# Changing a minibinder against an Anaerolineae ester cyclase

The binder covered a surface of an Anaerolineae ester cyclase built from helices, strands and loops, where hydrophobic side chains lay among histidines and other polar residues. The binder itself was a three-helix protein of 81 residues. All structures here were computer models, and all effects on binding were predicted from them rather than measured.

Target sequence: MSAEENKTLLRRYFDLFNRDWTAALKEYIADEELAHHIQFFETVFPNYQLVAEDMVAEGDKVVVRTRMHGRHQGSLMNIAPTGKEVTMPFMIIYRVANGKIIQHWLIADQMGLMQQIGAMPAPEALGE

Starting binder: SKMEEIEKKIETLLELLEEYAKIGSKEEREVIRHLVKYLAIIALFASELSEEDKDFILEILDELIEEIKKAIKEKKKEKKQ

Folding the sequences together gives this model.
Amino acid sequence: MSAEENKTLLRRYFDLFNRDWTAALKEYIADEELAHHIQFFETVFPNYQLVAEDMVAEGDKVVVRTRMHGRHQGSLMNIAPTGKEVTMPFMIIYRVANGKIIQHWLIADQMGLMQQIGAMPAPEALGE
Amino acid sequence: SKMEEIEKKIETLLELLEEYAKIGSKEEREVIRHLVKYLAIIALFASELSEEDKDFILEILDELIEEIKKAIKEKKKEKKQ
């Protein structure tokens, strides 16, 4: 499939994900680790949203500069929900085959996410 | 899977840290409060680790679990004296 076709596939995936994430998993996800990641995140941030800010494709790979938006409404291990709205930028490479995401590589601002839900103090607070 | 094993070991370690916090000093409770949050971050992103990093993290978690168990045992022994 062409790079433009692969970008179109990912745009459709993001659109469905933002409307009905369980349907998006069934229709687009063959990567078991990505499915687990999404399911775990959904228990903590129900119905979180993804915004594709940039998208580049070559061969069977699509790279997306992405922003996650959610609300901390579920327990994260022994951390009770805070009700705070969060945003987390991340970069992800999707590998696609046969209309499905079959593999991914993700790097995210994990520290920023944890600071927003109060799991980690901001650097200025640590210095005090 | 290794990611699920990591998640289970973190859950075990969190339970042990909570137990230690009940018998520890105020300073120790504060440190444990922060460690619990870091461990939750690791669990949240366990699926994103390489297979080699998963193996490394599993080894570290085993070592930490054993060290906390020892620390709890020593703390309880001190209280009986």

Each round made one or two changes to the template, meaning the best binder so far, and was judged against it. The starting binder was the first template.

Round 1. Built into the template, I41V + F45D was predicted to loosen binding greatly. On binder helix 2, I41 had rested against target M114, and F45 had sat among target H37, F41, M88, Q110 and L113. The variant could not be placed reliably on the target. Putting a charged aspartate into that largely hydrophobic pocket was a likely cause, although the two changes were not tested separately.

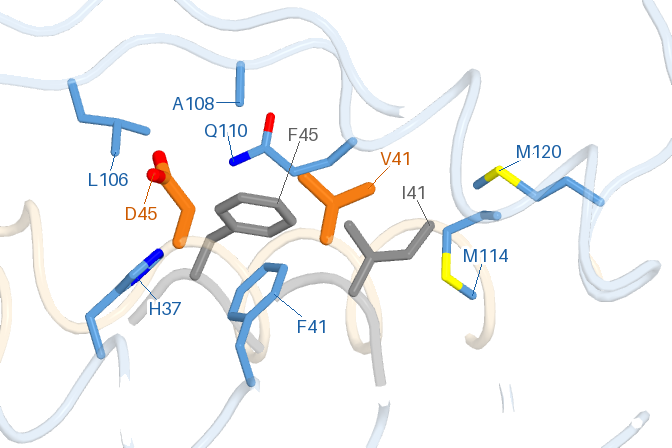
I41V + F45D, with old side chains in gray, new ones in orange and target residues, including H37, F41, Q110 and M114, in blue. The close-ups each come from a single predicted structure, whose polar contacts are dashed; the text counts only contacts that most of the models share.

Round 2. For E48R, predicted binding went sharply downward. E48, on binder helix 2, had hydrogen-bonded to target H37 and H104 and lain against H104 and L106. With arginine, no dependable binding geometry emerged. A carboxylate can accept hydrogen bonds from histidines, whereas the longer, positive arginine side chain donates them, which probably made it a poor partner here.

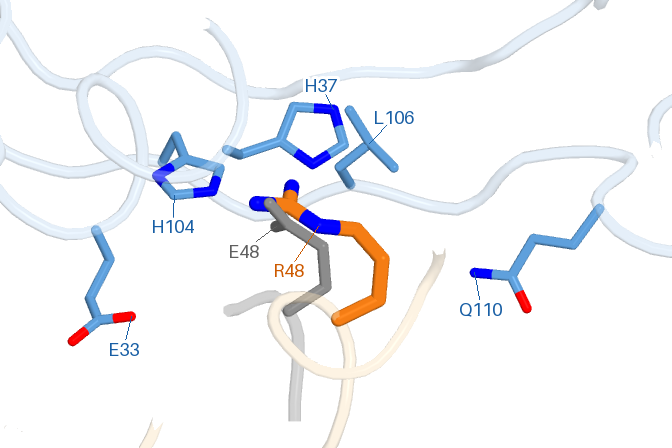
E48R near target H37, H104 and L106.

Round 3. The E4L variant gave a predicted gain in affinity and became the template. Position 4, on binder helix 1, only grazed target H36 as either glutamate or leucine, so the contacts did not explain the gain.

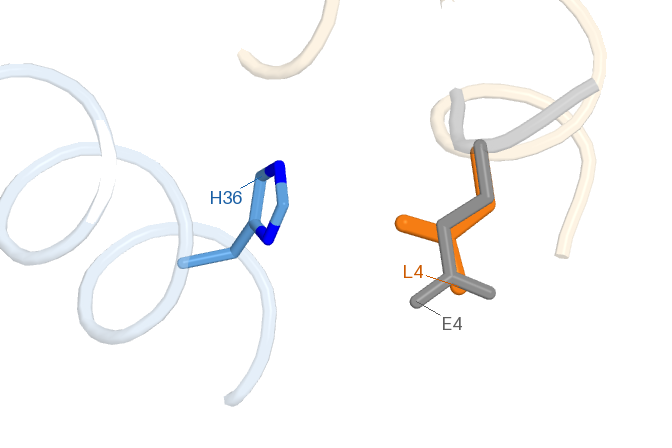
E4L near target H36.

Round 4. Judged against the template, the predicted effect of S47F was a reduction in binding. S47, on binder helix 2, had touched target E33 and hydrogen-bonded to target H37. Phenylalanine instead pressed against target H36, H37 and F40, and the binder shifted. Some contacts formed, such as binder A40 with target I79, while others broke, including the hydrogen bond from binder E18 to target N78. The ring apparently needed more room than the site offered.

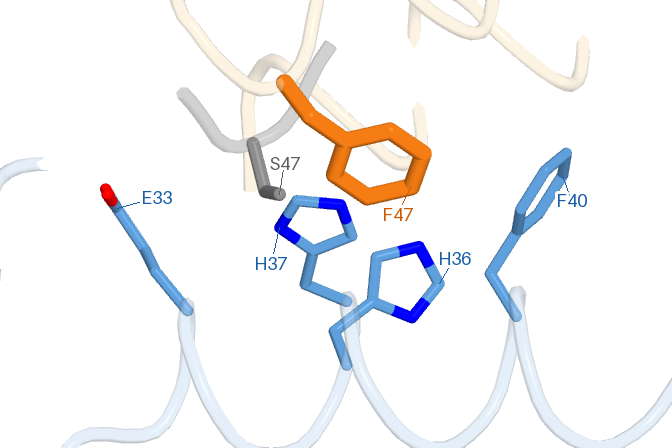
S47F with target E33, H36, H37 and F40.

Round 5. V36E strengthened predicted binding and joined E4L in the template. The valine, on binder helix 2, had scarcely reached N78 in a target loop, whereas glutamate formed a hydrogen bond with it. A longer, polar side chain plausibly suited this polar neighbor. The binder also met more of the loop, with its L14 reaching target N78 and its A40 reaching target I79.

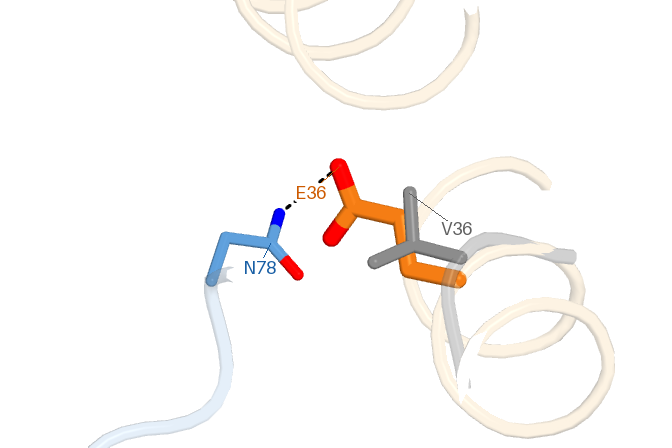
V36E beside target N78.

Round 6. Introduced together, K37V + K54R tightened modelled binding, and both were carried forward. On binder helix 2, K37 had contacted target M114 and G118 and hydrogen-bonded to the G118 backbone. Valine exchanged these for a hydrophobic contact with target I79. On binder helix 3, R54 kept the salt bridge that lysine had made with target E33. Binder I41 gained target L113, binder A40 lost target I79, and binder E51 no longer sat near the like-charged target E33. Closer packing or less repulsion may have helped, but neither change could be credited alone.

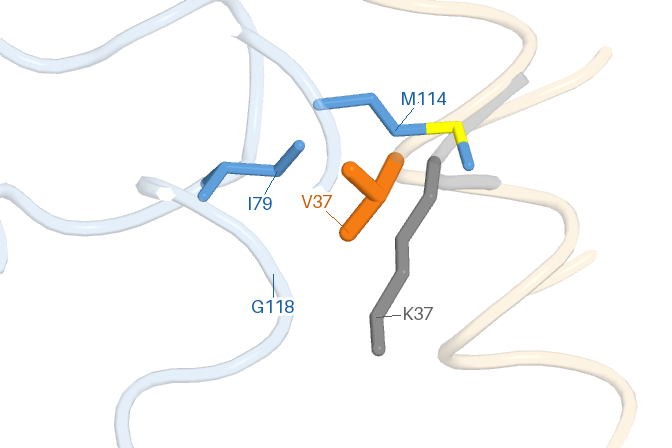
K37V with target I79, M114 and G118.

Round 7. With S47F on the updated template, predicted binding fell steeply. The serine's hydrogen bond to target H37 again gave way to a ring lying against target H36 and H37. Binder helix 1 also suffered: M3 lost target E33 and H36, and E7 lost its hydrogen bond to target H36. Bulk at one position seemed to displace contacts on the neighboring helix.

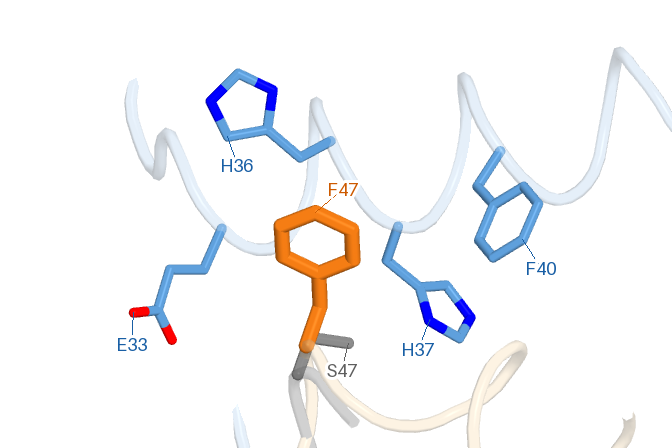
S47F near target E33, H36, H37 and F40.

Round 8. The L14G + S47F variant showed a large loss of predicted affinity. L14, on binder helix 1, had covered target M77 and N78, and glycine offered only a backbone hydrogen bond to N78. Binder F47 met target H36, H37 and F40, while binder M3 and E7 lost the same contacts as in round 7. Because S47F alone had been so costly, the share due to L14G was unclear.

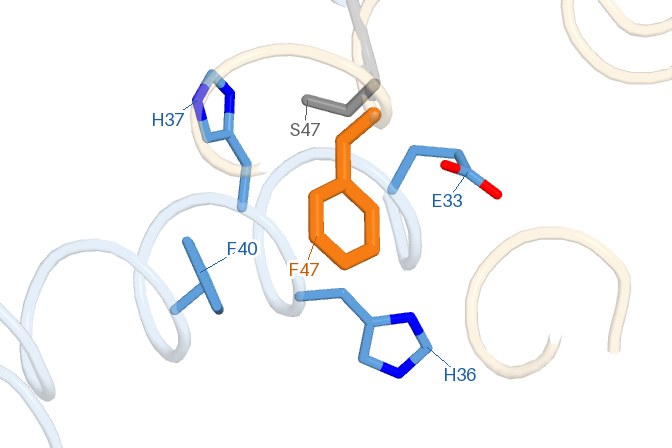
S47F, one of the paired changes, with target E33, H36, H37 and F40.

Round 9. The computed effect of I41L + S47F was a large reduction in binding. Binder I41 had touched target Q110, L113 and M114, of which leucine kept only M114. Binder F47 again lay against target H36 and H37, and binder E7 came away from target H36 and F40. The phenylalanine could have accounted for the result, so this round said little about leucine.

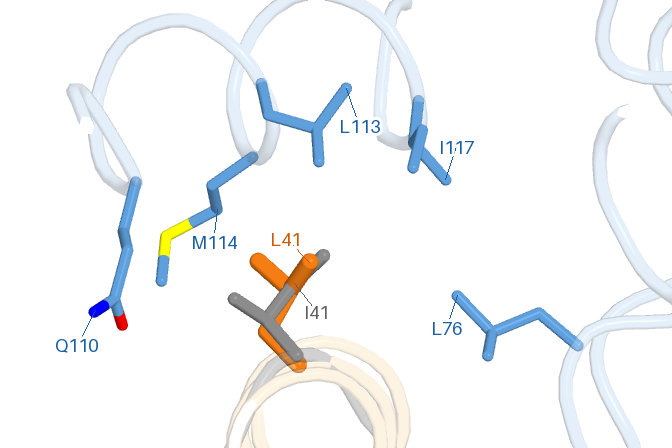
I41L among target L76, Q110, L113, M114 and I117.

Round 10. E7L weakened predicted binding. Binder E7 had hydrogen-bonded to target H36 and rested against both H36 and F40. Leucine could not form that bond and only brushed the two rings. Even beside aromatic residues, a hydrophobic side chain was no substitute, perhaps because the hydrogen bond had held the glutamate in position to pack.

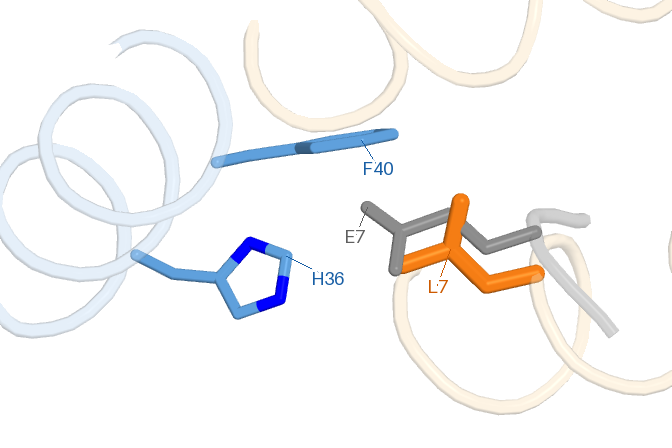
E7L beside target H36 and F40.

Round 11. Placed in the template, E18N + E74Q was expected to loosen binding. E18, on binder helix 1, had hydrogen-bonded to target N78, while the shorter asparagine made no lasting contact. Position 74, on binder helix 3, had no consistent target partner before or after. The lost bond was the simplest explanation, though the pair did not isolate it.

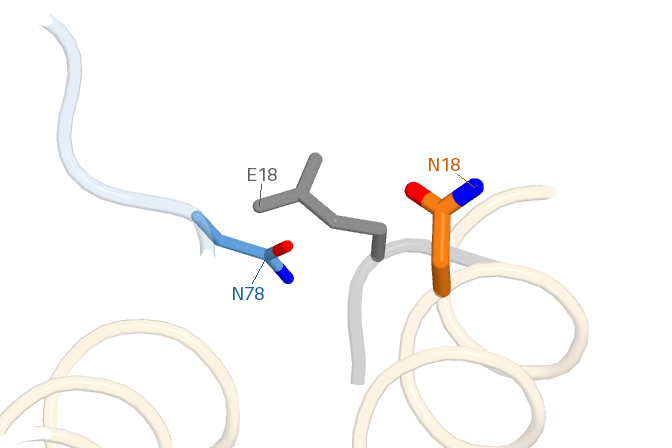
E18N near target N78.

Round 12. For L14G + E51S, predicted binding moved far downward. Glycine again traded binder L14's packing against target M77 and N78 for a backbone hydrogen bond to N78, and binder E18 lost its own bond to that residue. Position 51, on binder helix 3, made no stable target contact in either form. The visible damage therefore lay at the target loop.

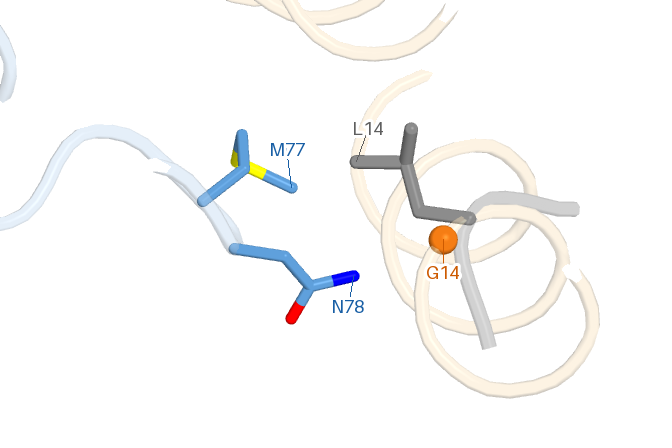
L14G beside target M77 and N78.

Round 13. The L14G + I41L variant lost predicted affinity. Binder G14 once more held only a backbone hydrogen bond to target N78, and binder E18 let go of N78. Binder L41 kept target Q110 and M114 but swapped L113 for M111, while binder V37 lost target I79. A weaker hold on the loop was a plausible cause, with the role of the differently branched leucine unresolved.

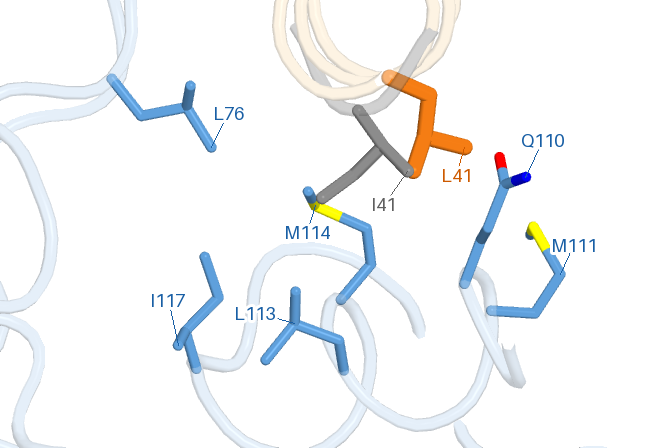
I41L among target Q110, M111, L113 and M114.

Round 14. Relative to the template, the effect of D53Q was a reduction in predicted binding. Neither aspartate nor glutamine at this position on binder helix 3 made a persistent contact with the target, so the interface offered no explanation.

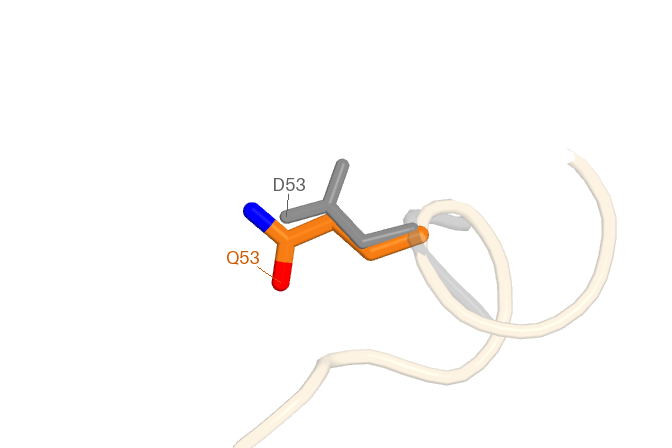
D53Q, with no target residue close enough to be drawn.

Round 15. F45M greatly weakened modelled binding. Binder F45 had filled a pocket lined by target H37, F41, M88, L106, A108, Q110 and L113, whereas methionine merely skimmed Q110. New contacts elsewhere, such as binder V37 and Y38 with target M120, did not compensate. Since methionine is also hydrophobic, the pocket appeared to need the breadth and rigidity of the ring, a reading consistent with round 1.

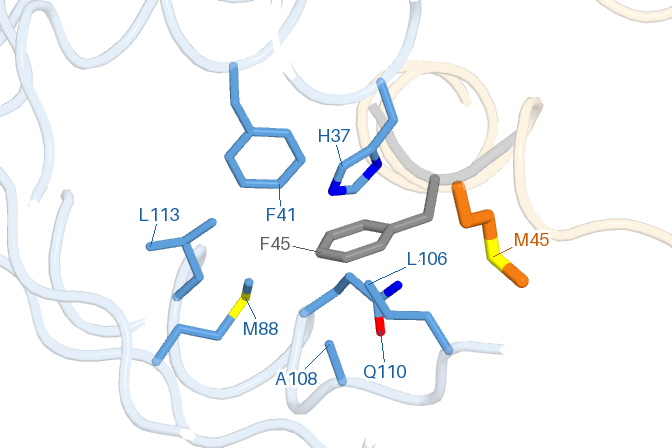
F45M among target H37, F41, M88, L106, A108, Q110 and L113.

Round 16. Made alone in the template, L14G was predicted to loosen binding. Without the leucine side chain, this position lost target M77 and hardly met target N78, and the bond from binder E18 to N78 disappeared. Lost packing was the probable cause, and glycine may also have made the helix less stable. The loss was smaller than in round 12, suggesting that E51S had added a cost there that its contacts did not reveal.

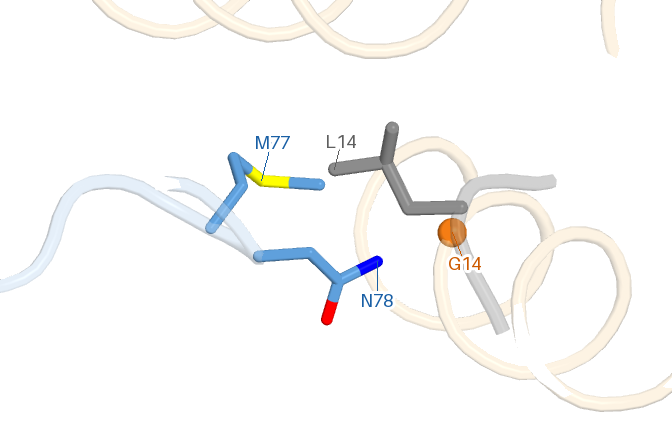
L14G with target M77 and N78.

Round 17. For E18N alone, the direction of predicted binding was downward. The hydrogen bond to target N78 vanished as in round 11, presumably because asparagine, one carbon shorter and uncharged, could not maintain it. This change was thus enough to produce a loss without E74Q.

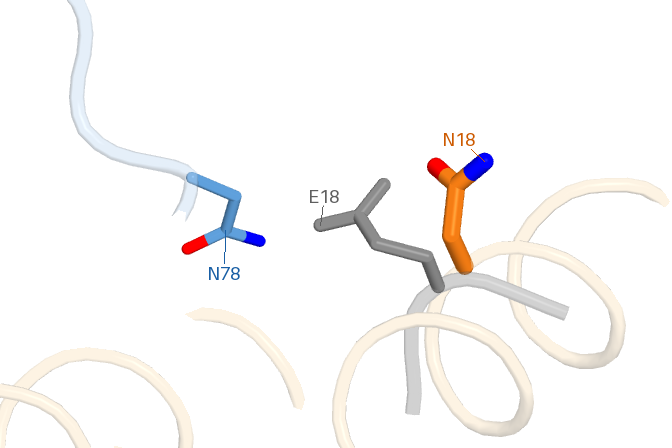
E18N beside target N78.

The best design overall was the template from round 6, carrying E4L + V36E + K37V + K54R. It was predicted to bind far better than the starting binder, and its interface was modelled with confidence.

Final binder: SKMLEIEKKIETLLELLEEYAKIGSKEEREVIRHLEVYLAIIALFASELSEEDRDFILEILDELIEEIKKAIKEKKKEKKQ

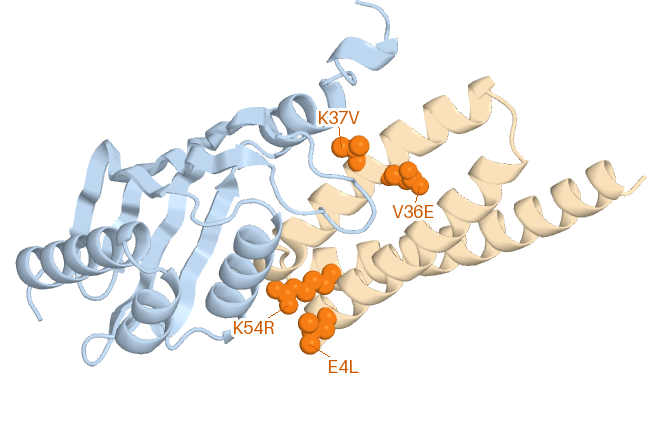
The whole final complex, with the target in pale blue, the binder in pale orange and the side chains that differ from the start as orange spheres.

At the center of the interface, the predictions favored a hydrophobic face on binder helix 2, with the aromatic F45 in the pocket around target F41, M88 and L113. Binder I41 and L44 lay alongside it, although neither was changed alone. Next to this core, they favored polar partners for the target's histidines: binder E7 for H36, the small S47 for H37 and the acidic E48 for H104.

At the target loop, they favored a substantial hydrophobic side chain at binder position 14 against M77, and glutamates at binder positions 18 and 36 long enough to reach N78. Binder V37 against target I79 and binder R54 opposite target E33 were favored as a pair, and binder L4 and D53 were preferred for reasons the contacts did not show. The predictions argued against replacing the ring at binder position 45, reversing the charge at 48, adding a bulky ring at 47, removing the side chain at 14, or giving up the hydrogen bonds at 7 and 18.